Designing a minibinder for a YbaK domain

A surface that mixes nonpolar side chains, charges and exposed backbone poses a chemical problem: a binder must cover the greasy parts while replacing the hydrogen bonds that polar groups make with water. Here that surface belongs to a YbaK/aminoacyl-tRNA synthetase-associated domain-containing protein. Every structure and effect described is a computer prediction, not a measurement.

Target sequence: MQSEETLNGSALLASVQSAVATHGIVHEVMACPAELADTAEFCAHFGVSLEQSANTIVVTSKKVDPPHYAICVVLGTTRLDVNKKVKELLGVKRASFADADTTTALTGMEIGGVTAIGVRDLPIYIDSAVMEQTYVVMGGGNRTSKVRLDPRELAKLPGAAIVEGLANPKD

Starting binder, 80 residues: MSQEEIERYADSLGQMDKKNIAQLAIREMGKEGISDEKYDVYRRLSLVLMERLKEYIDEEDLEELKEVFREAVRAYERSR

Co-folded model of the target and the binder:
């Protein structure tokens, strides 16, 4: 039975929806529930992000032409190891978080809703600690949806690789 | 928007979202014709996010962000 909840504002971004269907990813769609009613302008413009269990981070090489890019998925309680592990994975001397414009251009997703699900043509590295969780919450590609899933489902994404030591506990 | 609400929002964001939202807030501060009210909200949000980012990004990336912020402040002040 078709659900009207998938129309407009609470539905996953189309590319994310297509990816979960194509790859048979078992998931639950969540509306973005943390209402900041007295901050409606922020909600409309930036989206509302609950404290995330799994953050999706776009990384880029620096001082290399053309740039090398990748997707990293790490727990929100950890710090991505940009200065060692990411440089090693990209094969470069310097790496950084991609800026907002680059992130948007590469993913087709709204800032505040970026997710590894539905990203095409980039390597996807998932910190092994993510796989230890019973469930994670990730962005839905837009500012109004989230995806809740068993992290093992992420291994179904084309090009996904599990990486030990991708992120470290916050200092 | 109260400072408490701004801090709560900033703390709810994941590490990449903190950086990306800070960049967007700073860009909004520098837009021609921004109202004083919106400018103040984005300025306060940017400051909180940059403080939180100290734990997540290297010092060079943080300093680049701070410089863009200072540029946006100067642009707003000149437009007054």

The starting design is the first baseline, and each variant is built on and compared with the best design so far. The model cannot place the starting binder reliably, so its contacts are unknown. Residues are the binder's unless assigned to the target.

What do Q23I in helix 2 and Y56E in helix 3 do? They are predicted to weaken binding. Replacing an amide with a hydrocarbon and a ring with an acid leaves the pose uncertain, so no contacts explain the decline.

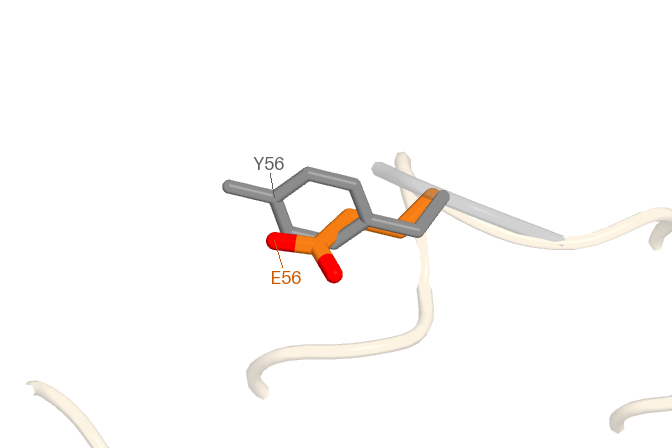
Y56E, with the old binder overlaid on the new pose and no target residue nearby; close-ups show old side chains gray, new ones orange and target residues blue. These views use one predicted model apiece and draw its polar contacts as dashes; the text goes by what most predictions agree on, which may be fewer bonds.

How does the binder fare with L24V in helix 2 and E60K in helix 4? Predicted binding is reduced. The shorter side chain and reversed charge yield no dependable placement.

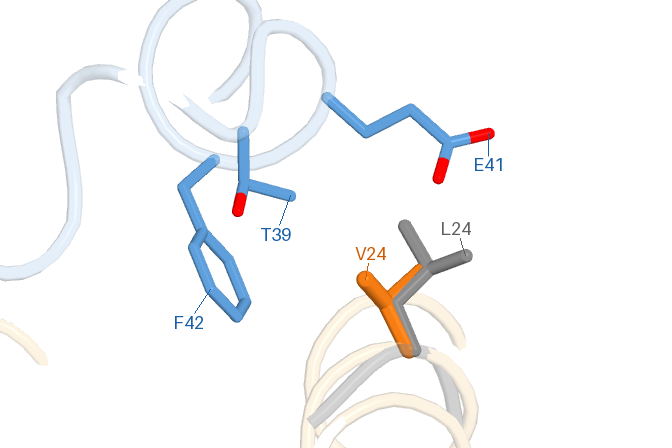
L24V near target T39, E41 and F42, with the old binder overlaid on the new pose.

What about I21V and Q23S in helix 2, with Y56F in helix 3? These substitutions, all trimming side chains, are predicted to weaken binding. Docking remains unresolved.

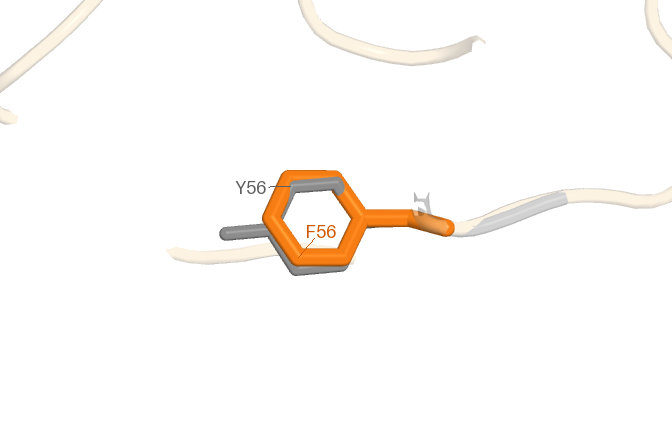
Y56F, with the old binder overlaid on the new pose and no target residue nearby.

What follows from Q15E and N20L, both in helix 2? Predicted binding falls when these amides become an acid and a hydrocarbon. There is still no trustworthy interface to interpret.

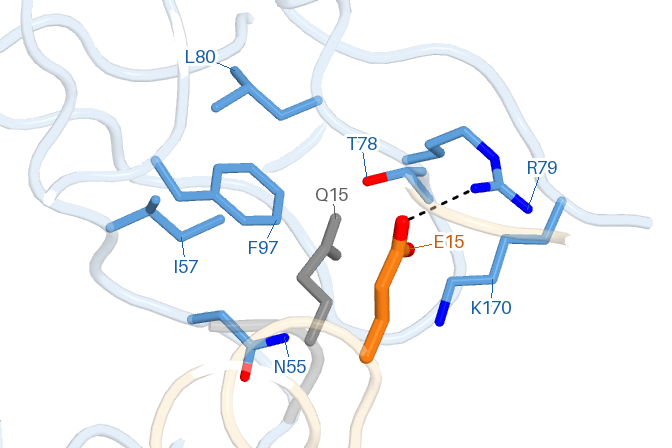
Q15E with target N55, I57, L80 and F97.

How does helix 2 respond to M16F, D17R and K19R? The variant, with its added ring and extra positive charge, is predicted to bind more weakly. Its position stays uncertain.

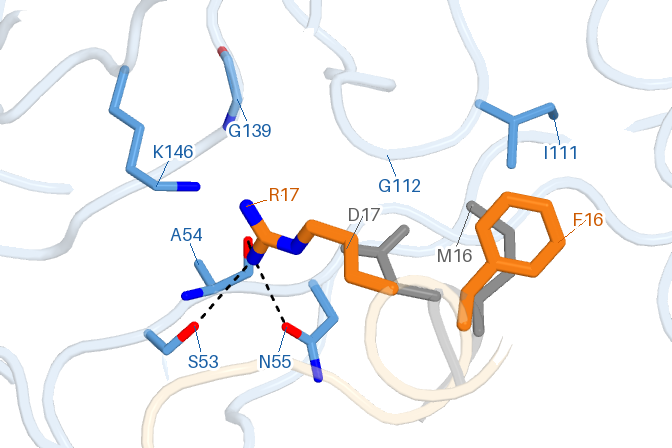
M16F and D17R with target N55, I111 and G112.

What happens with Y9L in helix 1, plus Q15R and M16Y in helix 2? Predicted binding is reduced, and again no reliable contacts suggest why.

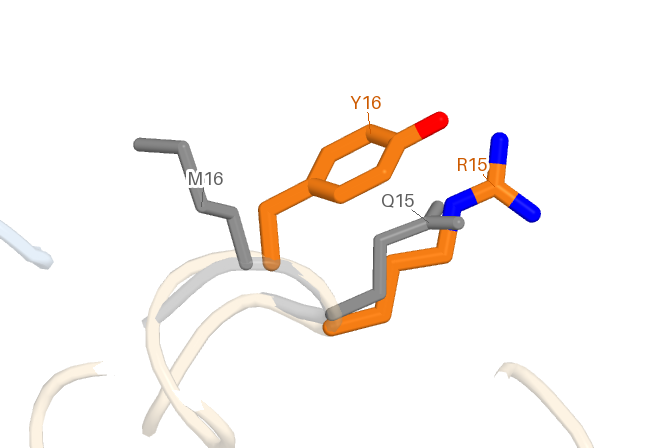
Q15R and M16Y, with the old binder overlaid on the new pose and no target residue nearby.

What is the effect of D17L and R27Y in helix 2? Exchanging two charges for more hydrophobic groups is predicted to weaken binding. No clear pose emerges.

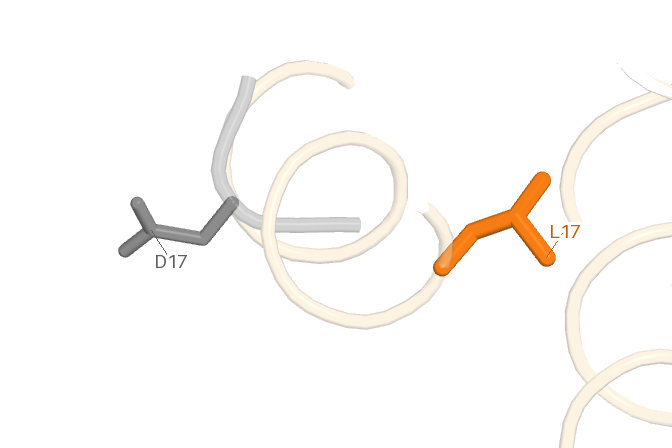
D17L, with the old binder overlaid on the new pose and no target residue nearby.

How do L24W and R27H in helix 2 compare? With these two rings, predicted binding drops, and the placement remains doubtful.

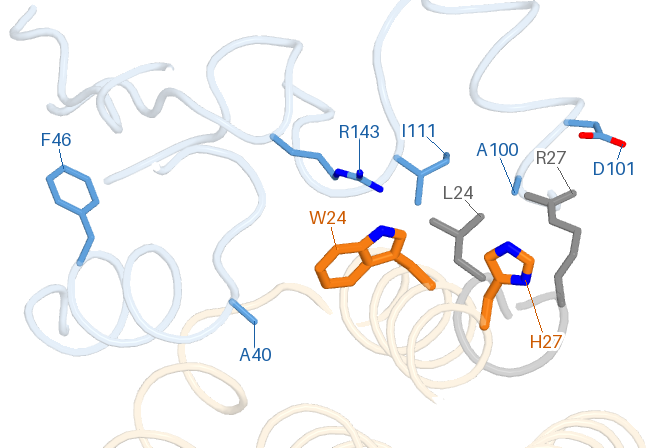
L24W and R27H with target F46, A100, D101 and I111.

What comes of Y9L in helix 1 and I57T in the loop after helix 3? Weaker binding is predicted. Both side chains shrink, but without a settled pose the cause is unknown.

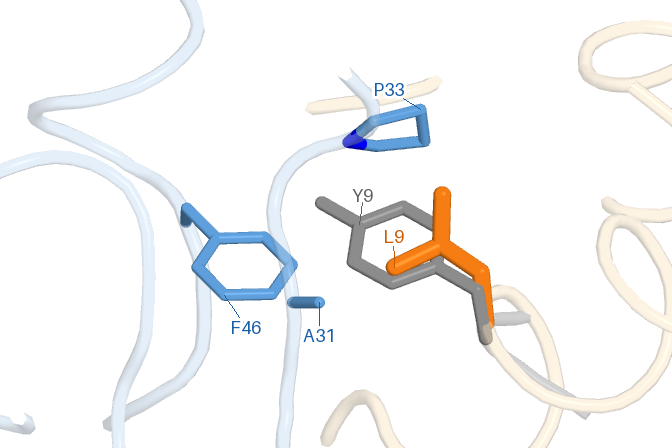
Y9L near target A31, P33 and F46, with the old binder overlaid on the new pose.

What do E77R in helix 4 and R80Q at the C-terminus do? They are predicted to strengthen binding greatly, and this variant becomes the baseline. The binder now has a credible pose, although neither new residue steadily touches the target. The contacts do not explain the gain, which may arise indirectly from rearranged charges on the binder.

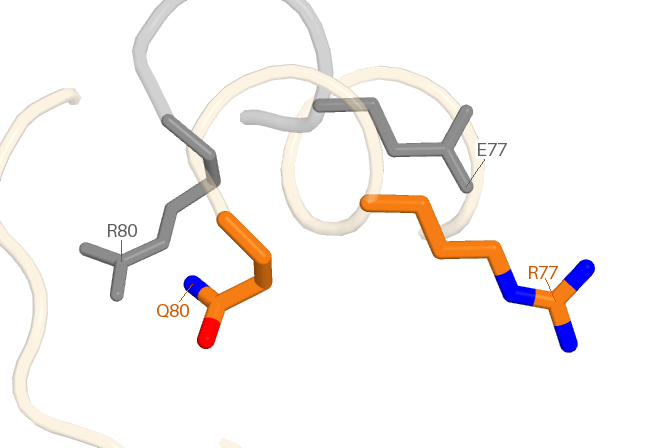
E77R and R80Q, with no target residue close enough to draw.

How does this baseline respond to M1Y, D17Y and Y56E? The N-terminal M1 rests on target F42, D17 hydrogen-bonds to the backbone of target G112, and Y56 hydrogen-bonds to target K170 and the backbone of target G76. Predicted binding is sharply reduced. The pose becomes uncertain again, perhaps because a bulky ring cannot replace the short aspartate, or because glutamate cannot reproduce the contacts of Y56.

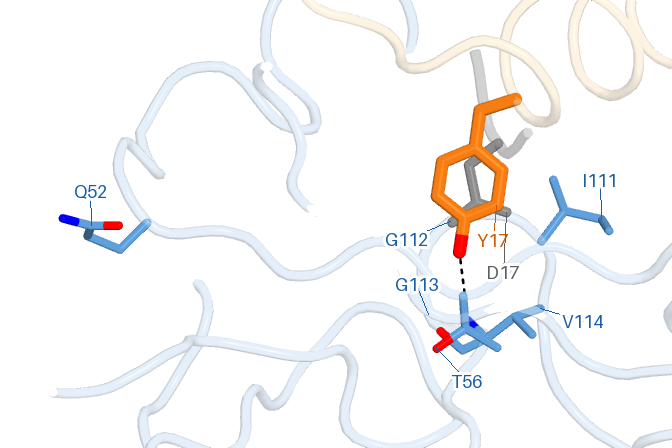
D17Y with target T56, I111, G112 and V114.

What about L13I, in the loop before helix 2, and K54Q in helix 3? Neither original residue has a steady target contact. The pair is predicted to weaken binding greatly, and the reliable pose disappears. The contacts offer no explanation, though a shift in the binder's own shape is possible.

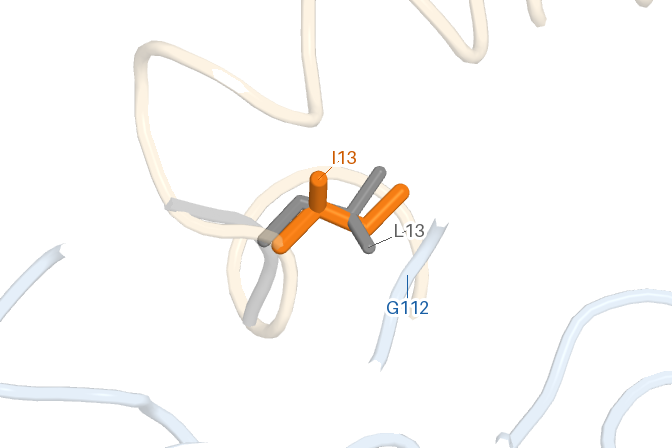
L13I near target G112, with the variant overlaid on the earlier design's pose.

What happens with K19Y in helix 2 and V68A in helix 4? K19 lies against target F97, while V68 has no steady partner on the target. Predicted binding is much improved, so both substitutions are carried forward. Y19 also meets target F97, plausibly offering that ring a broader surface, though A68 could contribute from outside the interface. Q23 now touches target D99, and E55 forms a salt bridge with target R79. A repulsion between E5 and target D38 disappears, as do the M1 contact with target F42 and an N20 hydrogen bond to target A100.

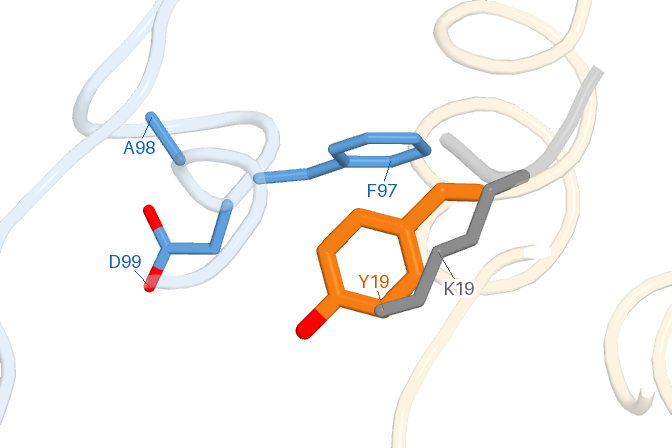
K19Y with target F97, A98 and D99.

How do Y9L, L24M and E60W fare? Y9 touches target F42, L24 covers target A100 and I111, and E60 forms a salt bridge with target R94. The combination is predicted to weaken binding. M24 keeps the same partners and I21 gains contact with target I111, but L9 loses its hold and W60 touches the arginine without pairing with its charge. Those two losses are the likeliest causes.

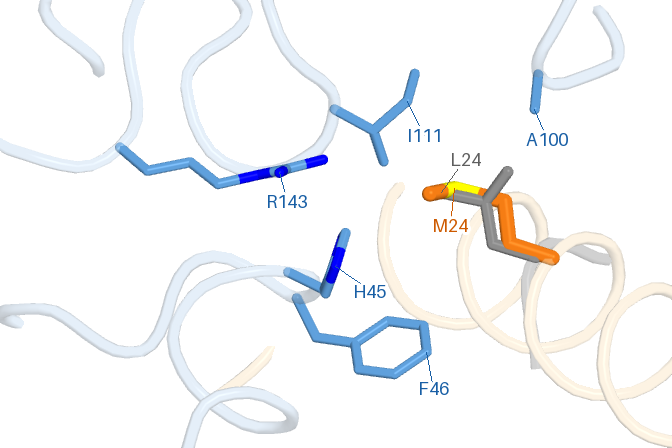
L24M with target F46, A100 and I111.

What follows from S12V in helix 1, with K66R and F69Y in helix 4? S12 grazes target L50, and the other two make no steady target contact. Predicted binding is improved, making this the new baseline. V12 only brushes target G47 and E51, while R66 and Y69 gain no lasting partners, so the contacts leave the benefit unexplained.

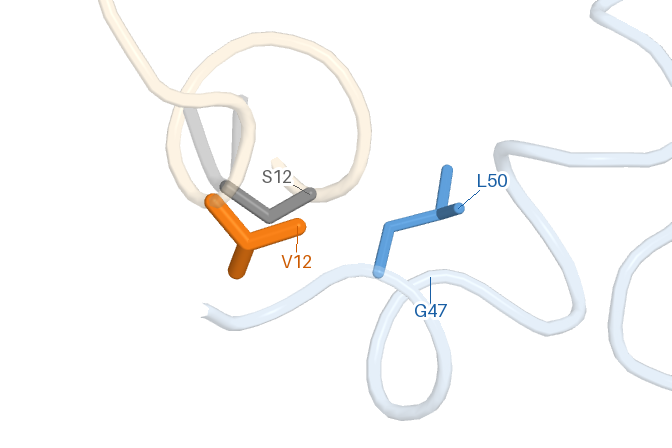
S12V with target G47 and L50.

What is the effect of G14Q, just before helix 2, with K38L and L45I in helix 3? G14 lightly touches target N55, K38 forms a salt bridge with target E41, and L45 has no steady target contact. Predicted binding drops steeply. Q14 rests on target N55 and hydrogen-bonds to the backbone of target T56 and V114, but the salt bridge is gone and Y19 loses contact with target A98. These losses, or strain from replacing a flexible loop glycine, may outweigh the new bonds.

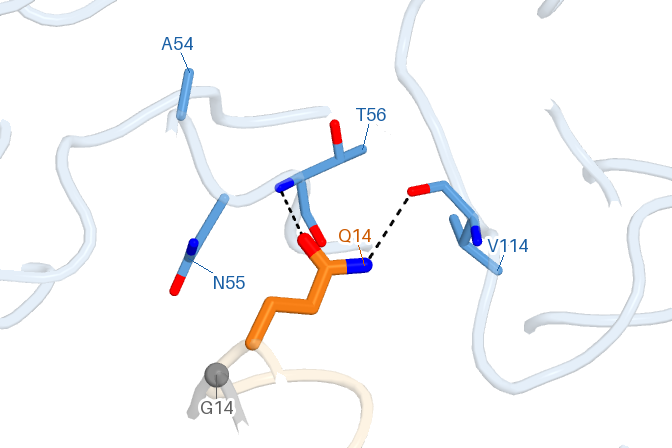
G14Q with target N55, T56 and V114.

How does the binder respond to K38R and D61Y? K38 lies against target E41 and pairs with its charge, while D61 in helix 4 forms a salt bridge with target R94 and a hydrogen bond with target S96. Much weaker binding is predicted. R38 keeps its salt bridge, but Y61 merely leans on target K62 and S96. M16 gains target V114, yet M16 and Y19 both leave target A98, and Q15 loses its hydrogen bond to target N55. Removing the aspartate may unsettle the wider interface, although R38 could share the blame.

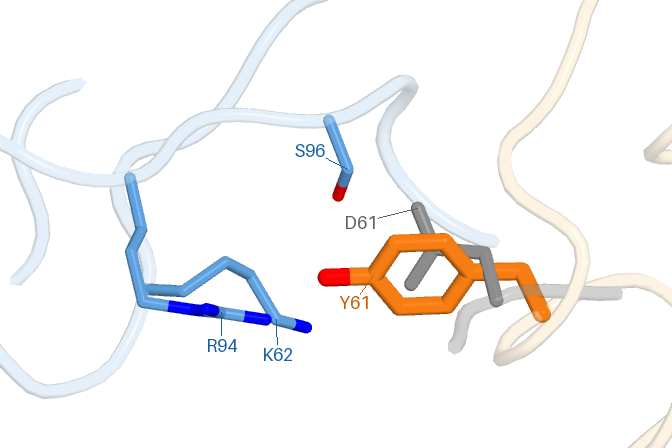
D61Y with target K62, R94 and S96.

What do N20F, L24F and L45F do? N20 hydrogen-bonds to target T103 and the backbone of target A98, L24 covers target A100 and I111, and L45 has no steady target partner. They are predicted to weaken binding greatly. F20 touches several target residues but cannot make those hydrogen bonds, F24 moves to target F42 and F46, and F45 reaches target F42. Contacts appear near the N-terminus while D17, Y19 and Q23 each lose one, suggesting that the rings displace helix 2.

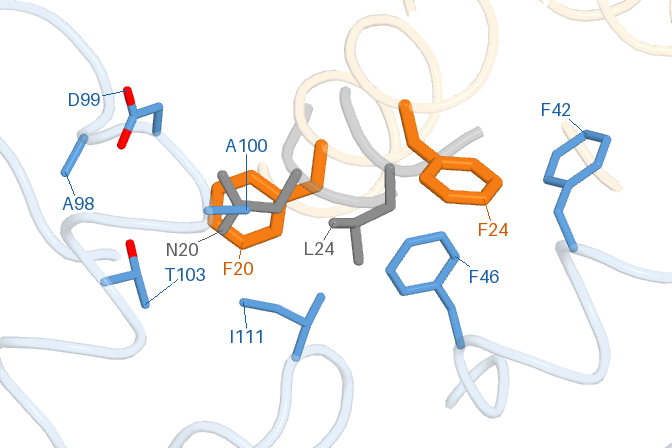
N20F and L24F with target F42, F46, A100, T103 and I111.

The best design carries S12V, K19Y, K66R, V68A, F69Y, E77R and R80Q. Its interface is modelled with confidence, and its predicted binding is far stronger than at the start.

Final binder: MSQEEIERYADVLGQMDKYNIAQLAIREMGKEGISDEKYDVYRRLSLVLMERLKEYIDEEDLEELREAYREAVRAYRRSQ

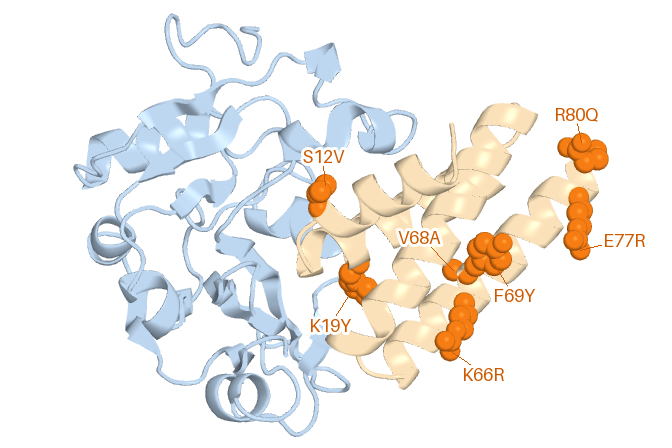
The final complex, with the target pale blue, the binder pale orange and substituted side chains as orange spheres.

Because substitutions always come in groups, preferences at single positions remain inferences. The predictions favor an interface centered on helix 2, with nonpolar or aromatic side chains on the target's hydrophobic patches: M16 on target I57, V58 and F97, Y19 on target F97 and A98, and L24 on target A100 and I111. Among them, compact polar residues supply hydrogen bonds: Q15 to target N55, D17 to the backbone of target G112, and N20 to target T103 and the backbone of target A98.

Around this center, the predictions favor complementary charges: R27 with target D101, K38 with target E41, E55 with target R79, and D58, E60 and D61 with target R94. The tyrosines Y9 and Y56 add packing, the first near target A44 and the second on target F97 and K170. The modelled results argue against bulky rings at 17, 20 and 24, against giving up salt bridges for hydrophobic contact, and against assuming that residues off the interface can be changed freely.